# Nanobody variants against a DUF1330 protein

The target is a DUF1330 domain-containing protein from Alphaproteobacteria.

Target sequence: MPKGYWVAHIDVEDTERYKDYIAANAAPFAEYGARFLVRGGRKEVREGQMRSRTVVIEFKDFETAKACYDSVAYQDAKALRDPVSAGDMEIIEGYGG

Starting nanobody, numbered sequentially along the chain: DVQLVESGGGLVQPGGSLRLSCAASGRTSSIYVMGWFRQAPGKEREFIGAIILVFGKTYYAVSEKGRFTISRDNSKNTLYLQMNSLRPEDTAVYYCAAIDYDLDGGFRETSAYWGQGTLVTVSS

This is the structural model for those sequences.
């Protein structure tokens, strides 16, 4: 069964307030089994333009990845990050399997 | 270093109530989130709920139907789990966990602090 993924590229504009979002997302991530594969690691942009921070999160399947995003707990956390960051984020199904 | 010690487990009849405690000690000032999990024999560890300490806001697993309540004292040193209307399927070892923001984050065995657990048995 293919995994589900969040892939996000984010500019963090207030790093201290962004920590509030990180604390708040721990609960929904625990409930839905989120697994970080990339969490703001070192990167080099080779082509095009990318925001400065990249995050890749794995879930057991696409529907679980969607359910986490749509949960009340995650949406509460998102409300903390929206005013202090700018980003693009998608939920995408994994290849293979 | 943070140490977490759960207490309050025991044998309780179906329909009964039990209050678990989790005492945190050590360098607790960097703890951002605390939570409760349980693990029944032969099953994977299950998330129950968590509290975001900076906001005092609680979140519960969707499967939780309002029988359990998470709270803490004003000192932030003790987390509670009030369990009501207990059923035999609530029998499990209950664990407290804490996330230190400066560690890798998330409730993971290698980066979060975990207590040893307290056994709750719901049986006639």
């Amino acid at each position: 069964m293919p995994k589900g993924y969040w892939v996000a590229h984010i500019d963090v504009e207030d790093t201290e307030r962004y920590k509030d979002y990180i604390a708040a997302n721990a609960a929904p991530f625990a409930e839905y089994g989120a697994r970080f594969l990339v969490r703001g690691g070192r990167k080099e942009v080779r082509e095009g333009q990318m925001r400065s921070r990249t995050v890749v999160i794995e879930f057991k399947d696409f529907e679980t990845a969607k359910a986490c995003y749509d949960s009340v707990a995650y949406q509460d956390a998102k409300a903390l990050r929206d005013p202090v960051s700018a980003g693009d984020m998608e939920i995408i199904e994994g290849y293979g399997g | 270093d943070v140490q977490l010690v759960e207490s309050g487990g025991g044998l309780v009849q179906p329909g009964g109530s039990l209050r678990l405690s989790c005492a945190a000690s050590g360098r607790t000032s960097s703890i951002y989130v605390m939570g409760w999990f349980r693990q029944a024999p032969g099953k994977e560890r299950e998330f129950i709920g968590a509290i975001i300490l900076v906001f005092g806001k609680t979140y519960y697993a969707v499967s939780e139907k309002g029988r359990f309540t998470i709270s803490r004292d004003n000192s932030k040193n003790t987390l509670y789990l009030q369990m009501n209307s207990l059923r035999p399927e609530d029998t499990a070892v209950y664990y407290c966990a804490a996330i230190d923001y400066d560690l890798d984050g998330g409730f993971r065995e290698t980066s979060a602090y975990w207590g040893q657990g307290t056994l709750v048995t719901v049986s006639s």

All structures and binding outcomes here come from computation, and none has been measured.

## Mutant 1

What happens when the binder takes two changes, phenylalanine 55 to arginine in CDR2 and tyrosine 101 to phenylalanine in CDR3?

Predicted affinity is about the same, so the start remains the working design. Phe55 rests against target Asp20, whereas Arg55 only grazes it despite their opposite charges. Phe101 keeps tyrosine's contact with target Lys19, suggesting that this contact does not need the hydroxyl.

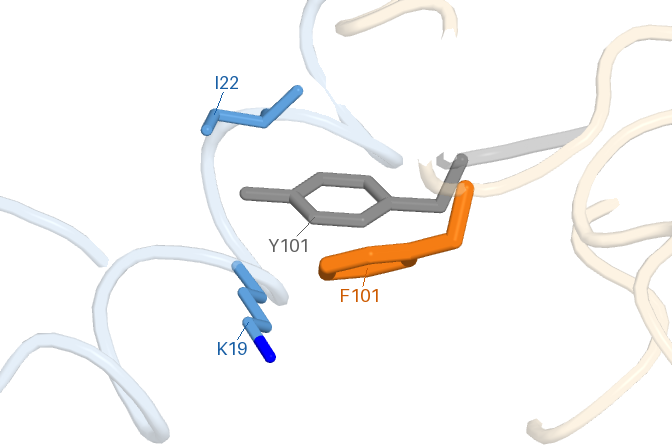
Tyrosine 101 (gray) to phenylalanine (orange) is shown with target Lys19 and Ile22 (blue). Each close-up shows one of several predicted models, with close polar atoms joined by dashes; the discussion ignores those that don't recur across predictions.

## Mutant 2

How does the binder respond to changing tyrosine 59 to isoleucine in CDR2?

It is predicted to bind more weakly, and Tyr59 stays. The tyrosine lies against Ala27, Ala73 and Asp76 in the target's helices. The mutant cannot be placed reliably, but a shorter, branched side chain may be unable to span that surface.

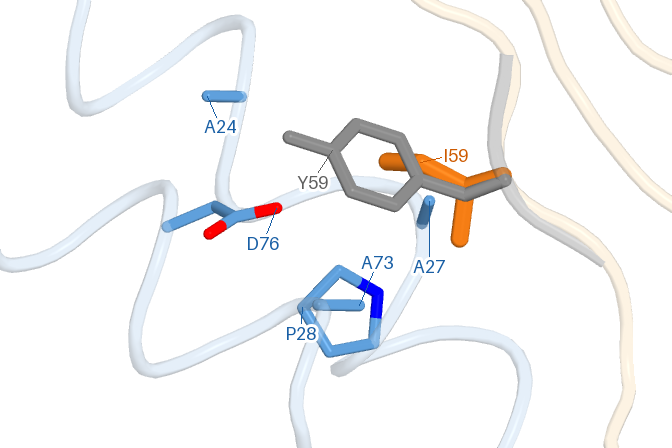
Tyrosine 59 to isoleucine is overlaid on the earlier design's pose, near target Ala27, Ala73 and Asp76.

## Mutant 3

What follows from changing glycine 106 to methionine in CDR3?

The mutant is expected to be a stronger binder and becomes the working design. Gly106 only brushes target Arg39, while Met106 settles against target Phe29 and Phe36. A flexible, nonpolar side chain probably suits these aromatic rings well enough to offset the loosened contact between binder Phe107 and target Ala30.

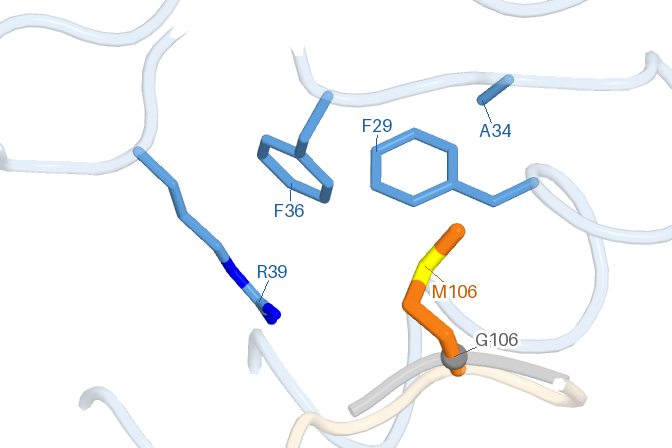
Glycine 106 to methionine appears with target Phe29, Ala34, Phe36 and Arg39.

## Mutant 4

What is the effect of isoleucine 99 to phenylalanine in CDR3?

Predicted affinity is much lower, so the change is dropped. Ile99 makes only glancing contact with target Ala26. No dependable arrangement emerges for the mutant; one possibility is that the rigid ring needs more room than this spot offers.

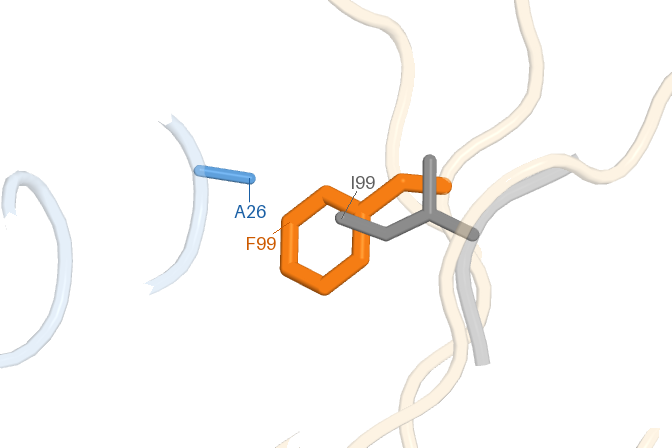
Isoleucine 99 to phenylalanine is shown beside target Ala26.

## Mutant 5

How do aspartate 104 to glutamine and phenylalanine 107 to tryptophan fare together in CDR3?

They are predicted to impair binding greatly, and neither is kept. In the working design, Asp104 has a backbone hydrogen bond to target Arg39, and Phe107 skims target Ala26 and Ala30. The mutant's placement is uncertain. Lost negative charge or added bulk could be responsible, and their effects cannot be separated.

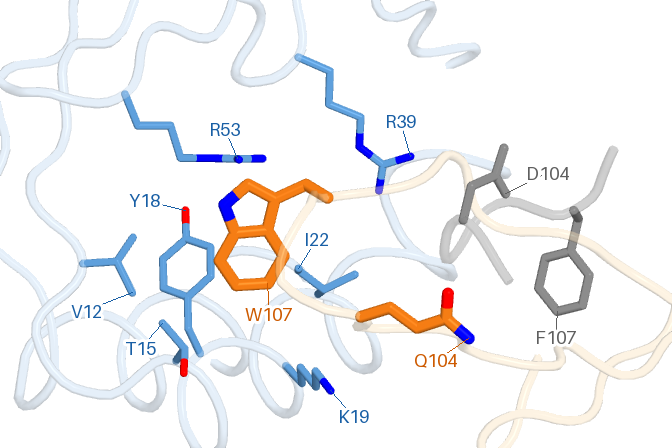
Aspartate 104 to glutamine and phenylalanine 107 to tryptophan are overlaid on the earlier pose, with target Tyr18, Ile22 and Arg39.

## Mutant 6

What if alanine 50 to valine in CDR2 accompanies aspartate 104 to leucine in CDR3?

This mutant is expected to be a weaker binder and is set aside. Ala50 lies just within reach of target Ala27, and Asp104 has its backbone hydrogen bond to target Arg39. Without a trustworthy model of the new complex, crowding at 50 and lost charge at 104 both remain possible causes.

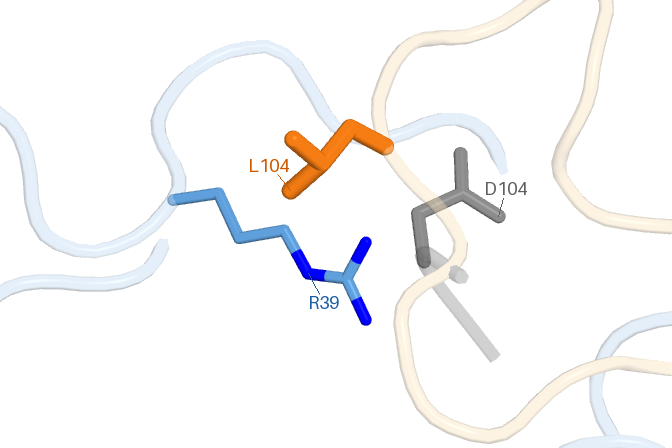
Aspartate 104 to leucine is superimposed on the earlier pose beside target Arg39.

## Mutant 7

Does changing isoleucine 52 to leucine in CDR2 make a difference?

Predicted affinity is lower, and Ile52 is retained. Both side chains sit against target Ala24, so the contacts do not explain the result. The isomers branch at different carbons, which might affect their fit or the loop's shape.

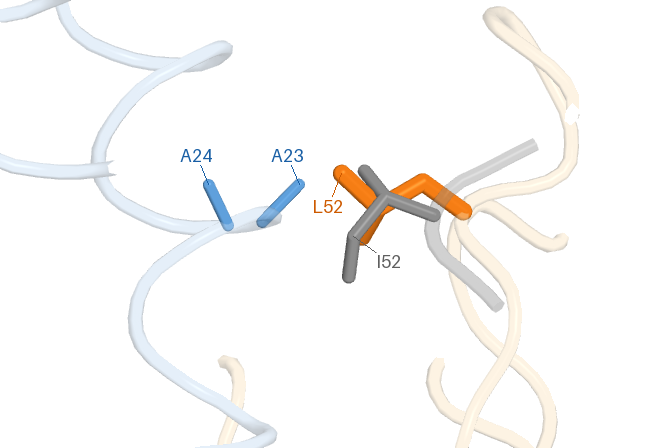
Isoleucine 52 to leucine is drawn with target Ala23 and Ala24.

## Mutant 8

What comes of changing alanine 50 to proline in CDR2?

The nanobody is predicted to bind far more weakly, so Ala50 stays. Alanine has only marginal contact with target Ala27, and the mutant's position on the target is unresolved. Proline restricts the backbone and lacks an amide hydrogen, so it may distort the binder itself.

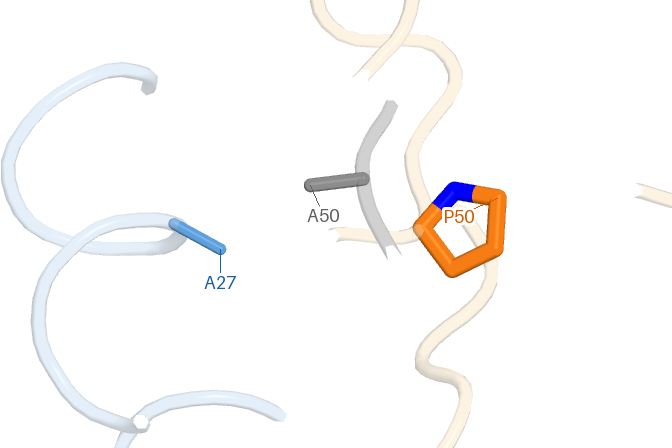
Alanine 50 to proline appears next to target Ala27.

## Mutant 9

How does tyrosine 59 to lysine in CDR2 compare with the working design?

It is expected to be a much weaker binder and is discarded. Here Tyr59 contacts target Ala27, Ala73 and Asp76, and also hydrogen bonds to that aspartate. Lysine could in principle pair with the acid, but no reliable complex is obtained. A charged, flexible chain is probably a poor substitute for a ring covering alanines.

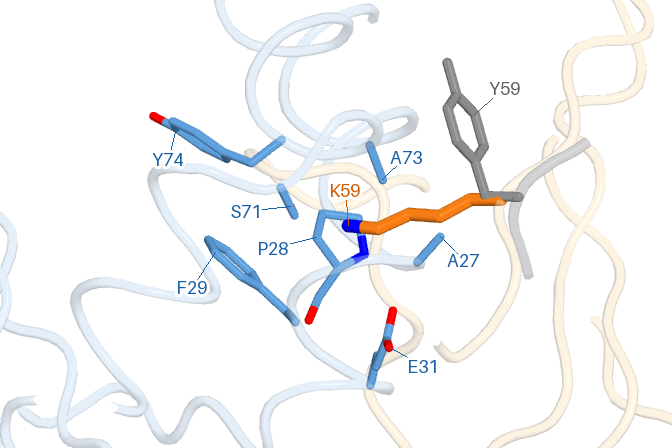
Tyrosine 59 to lysine is laid over the earlier pose, near target Ala27, Glu31 and Ala73.

## Mutant 10

What does changing tyrosine 101 to arginine in CDR3 do?

Predicted affinity is much higher, making this the working design. Tyr101 simply leans on target Lys19. Arg101 keeps that contact, forms salt bridges with target Glu16 and Asp20, and hydrogen bonds to the Glu16 backbone. Its long, positive side chain seems well matched to acids about a helical turn apart.

Nearby packing shifts too: binder Tyr32 and Ile52 gain contacts along the target helix, while binder Val33 and Phe47 lose some.

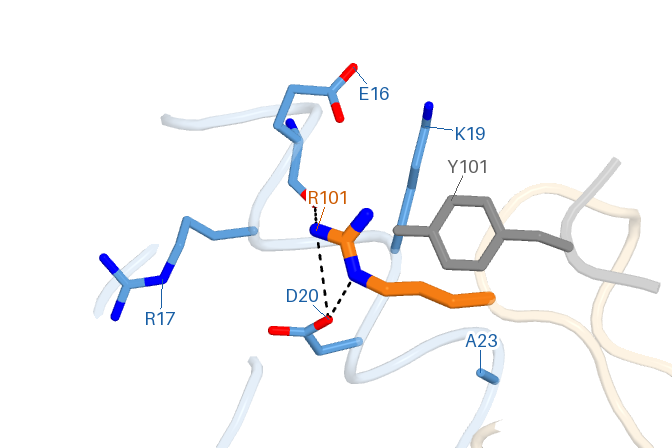
Tyrosine 101 to arginine is shown with target Glu16, Lys19 and Asp20.

## Mutant 11

What results from pairing valine 54 to lysine in CDR2 with leucine 103 to glycine in CDR3?

The pair is predicted to improve binding, and both changes join the working design. Neither old residue touches the target consistently. Lys54 now forms a salt bridge with target Asp20, while Gly103 brushes target Ile22. Binder Gly105 also gains a hydrogen bond between its backbone and that of target Ala26. Charge pairing, a more pliable loop or both may account for the gain.

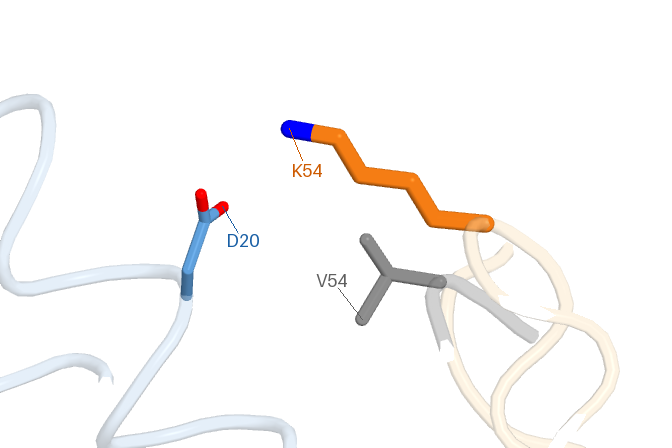
Valine 54 to lysine is drawn beside target Asp20.

## Mutant 12

How does tyrosine 32 to phenylalanine in CDR1 affect the binder?

It is predicted to bind about as tightly as before, and Tyr32 stays. Either ring rests against target Asp20 and Ala23, which suggests that the hydroxyl adds little.

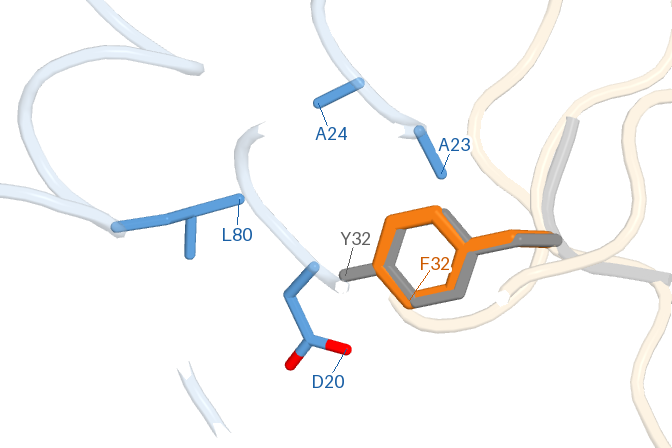
Tyrosine 32 to phenylalanine appears with target Asp20, Ala23, Ala24 and Leu80.

## Mutant 13

What happens with aspartate 104 to tryptophan plus glycine 105 to methionine in CDR3?

Predicted affinity is far lower, and neither change is carried forward. Trp104 preserves the backbone hydrogen bond to target Arg39 and adds packing against target Tyr18, Ile22 and Arg39. Met105, however, loses glycine's backbone bond to target Ala26 and merely grazes Arg39. Losing that close approach, or the aspartate's charge, may outweigh the added packing, though neither change is tested alone.

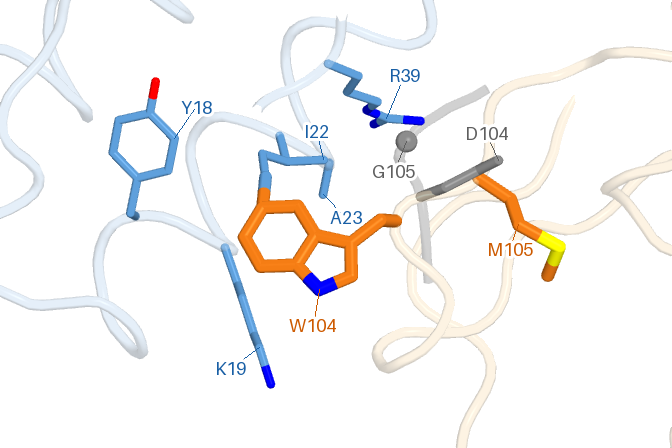
Aspartate 104 to tryptophan and glycine 105 to methionine are shown with target Tyr18, Ile22 and Arg39.

## Mutant 14

Where does tyrosine 59 to phenylalanine in CDR2 leave the design?

The change is predicted to impair binding, so Tyr59 remains. Phe59 still meets target Ala73 and Asp76 and exchanges target Val72 for Ala27, but the hydrogen bond to Asp76 is gone. The missing hydroxyl is a likely cause, although binder Tyr32 and Ile99 also lose contacts.

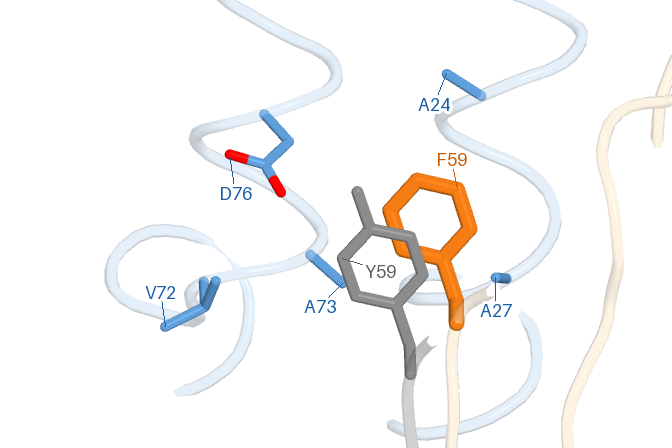
Tyrosine 59 to phenylalanine is drawn with target Ala27, Val72, Ala73 and Asp76.

## Mutant 15

What is the combined effect of tyrosine 32 to glutamine in CDR1 and arginine 101 to leucine in CDR3?

Predicted affinity is essentially unchanged, and the working design stands. Gln32 keeps contact with target Ala23 but not Asp20. Leu101 has no consistent partner, so the salt bridges from this position to target Glu16 and Asp20 disappear.

The contacts do not readily explain this tolerance, given arginine's earlier benefit. Binder Lys54, absent then, may compensate, since it and Phe55 now press against target Asp20. A contribution from Gln32 is also possible.

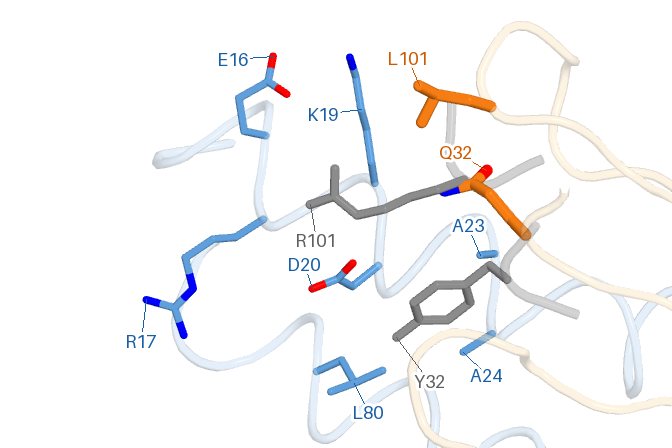
Tyrosine 32 to glutamine and arginine 101 to leucine appear with target Glu16, Lys19, Asp20 and Ala23.

## Mutant 16

How does the binder fare with phenylalanine 107 to leucine in CDR3?

It is predicted to bind much more weakly, and Phe107 is kept. Phenylalanine contacts target Ala26, while leucine reaches both Ala26 and Ala30, so local contacts do not account for the drop. The ring may help support CDR3, a reading consistent with binder Ile99 losing contact with target Ala23.

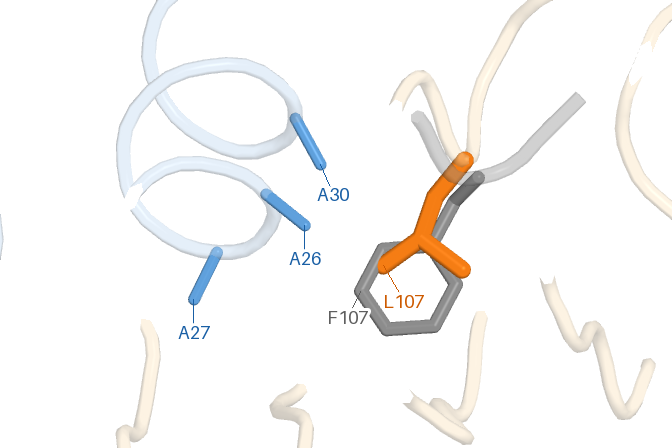
Phenylalanine 107 to leucine is shown with target Ala26, Ala27 and Ala30.

## What this target wants from a binder

The best design is mutant 11, whose predicted affinity is much higher than the start's and whose interface is modelled with confidence. It carries valine 54 to lysine, tyrosine 101 to arginine, leucine 103 to glycine and glycine 106 to methionine.

Its sequence: DVQLVESGGGLVQPGGSLRLSCAASGRTSSIYVMGWFRQAPGKEREFIGAIILKFGKTYYAVSEKGRFTISRDNSKNTLYLQMNSLRPEDTAVYYCAAIDRDGDGMFRETSAYWGQGTLVTVSS

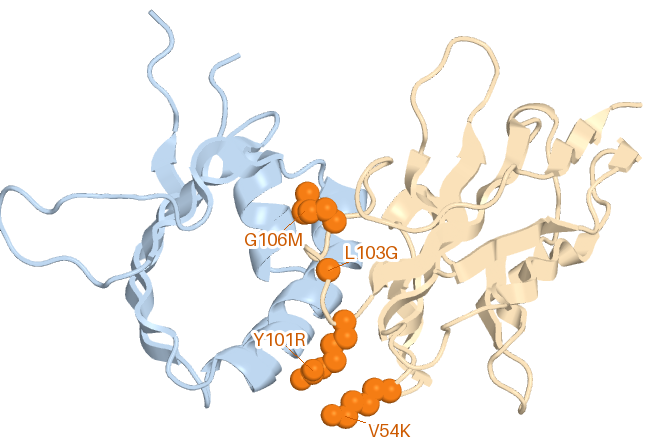
The whole complex shows the target in pale blue and the binder in pale orange, with side chains that differ from the start as orange spheres.

The predictions favor nonpolar cover for the target's alanine-rich helix, from Ala23 to Ala30, supplied by binder residues including Phe37, Phe47, Ile52, Ile99 and Phe107. Shape appears to matter, as even nonpolar replacements at 52, 99 and 107 lower predicted affinity. Binder Met106 extends this cover to target Phe29 and Phe36.

Around that patch, they favor positive charge facing target Glu16 and Asp20, provided by binder Arg101 and Lys54, although the arginine may be dispensable once the lysine is present. At binder position 59 they favor tyrosine, with a ring for packing and a hydroxyl for target Asp76, which also pairs with binder Lys57. Position 32 appears more forgiving.

The predictions argue against replacing binder Tyr59 or introducing proline at 50, phenylalanine at 99 or leucine at 52 or 107. They also favor keeping Asp104 and Gly105, with their backbone hydrogen bonds to the target, though that evidence comes only from paired changes.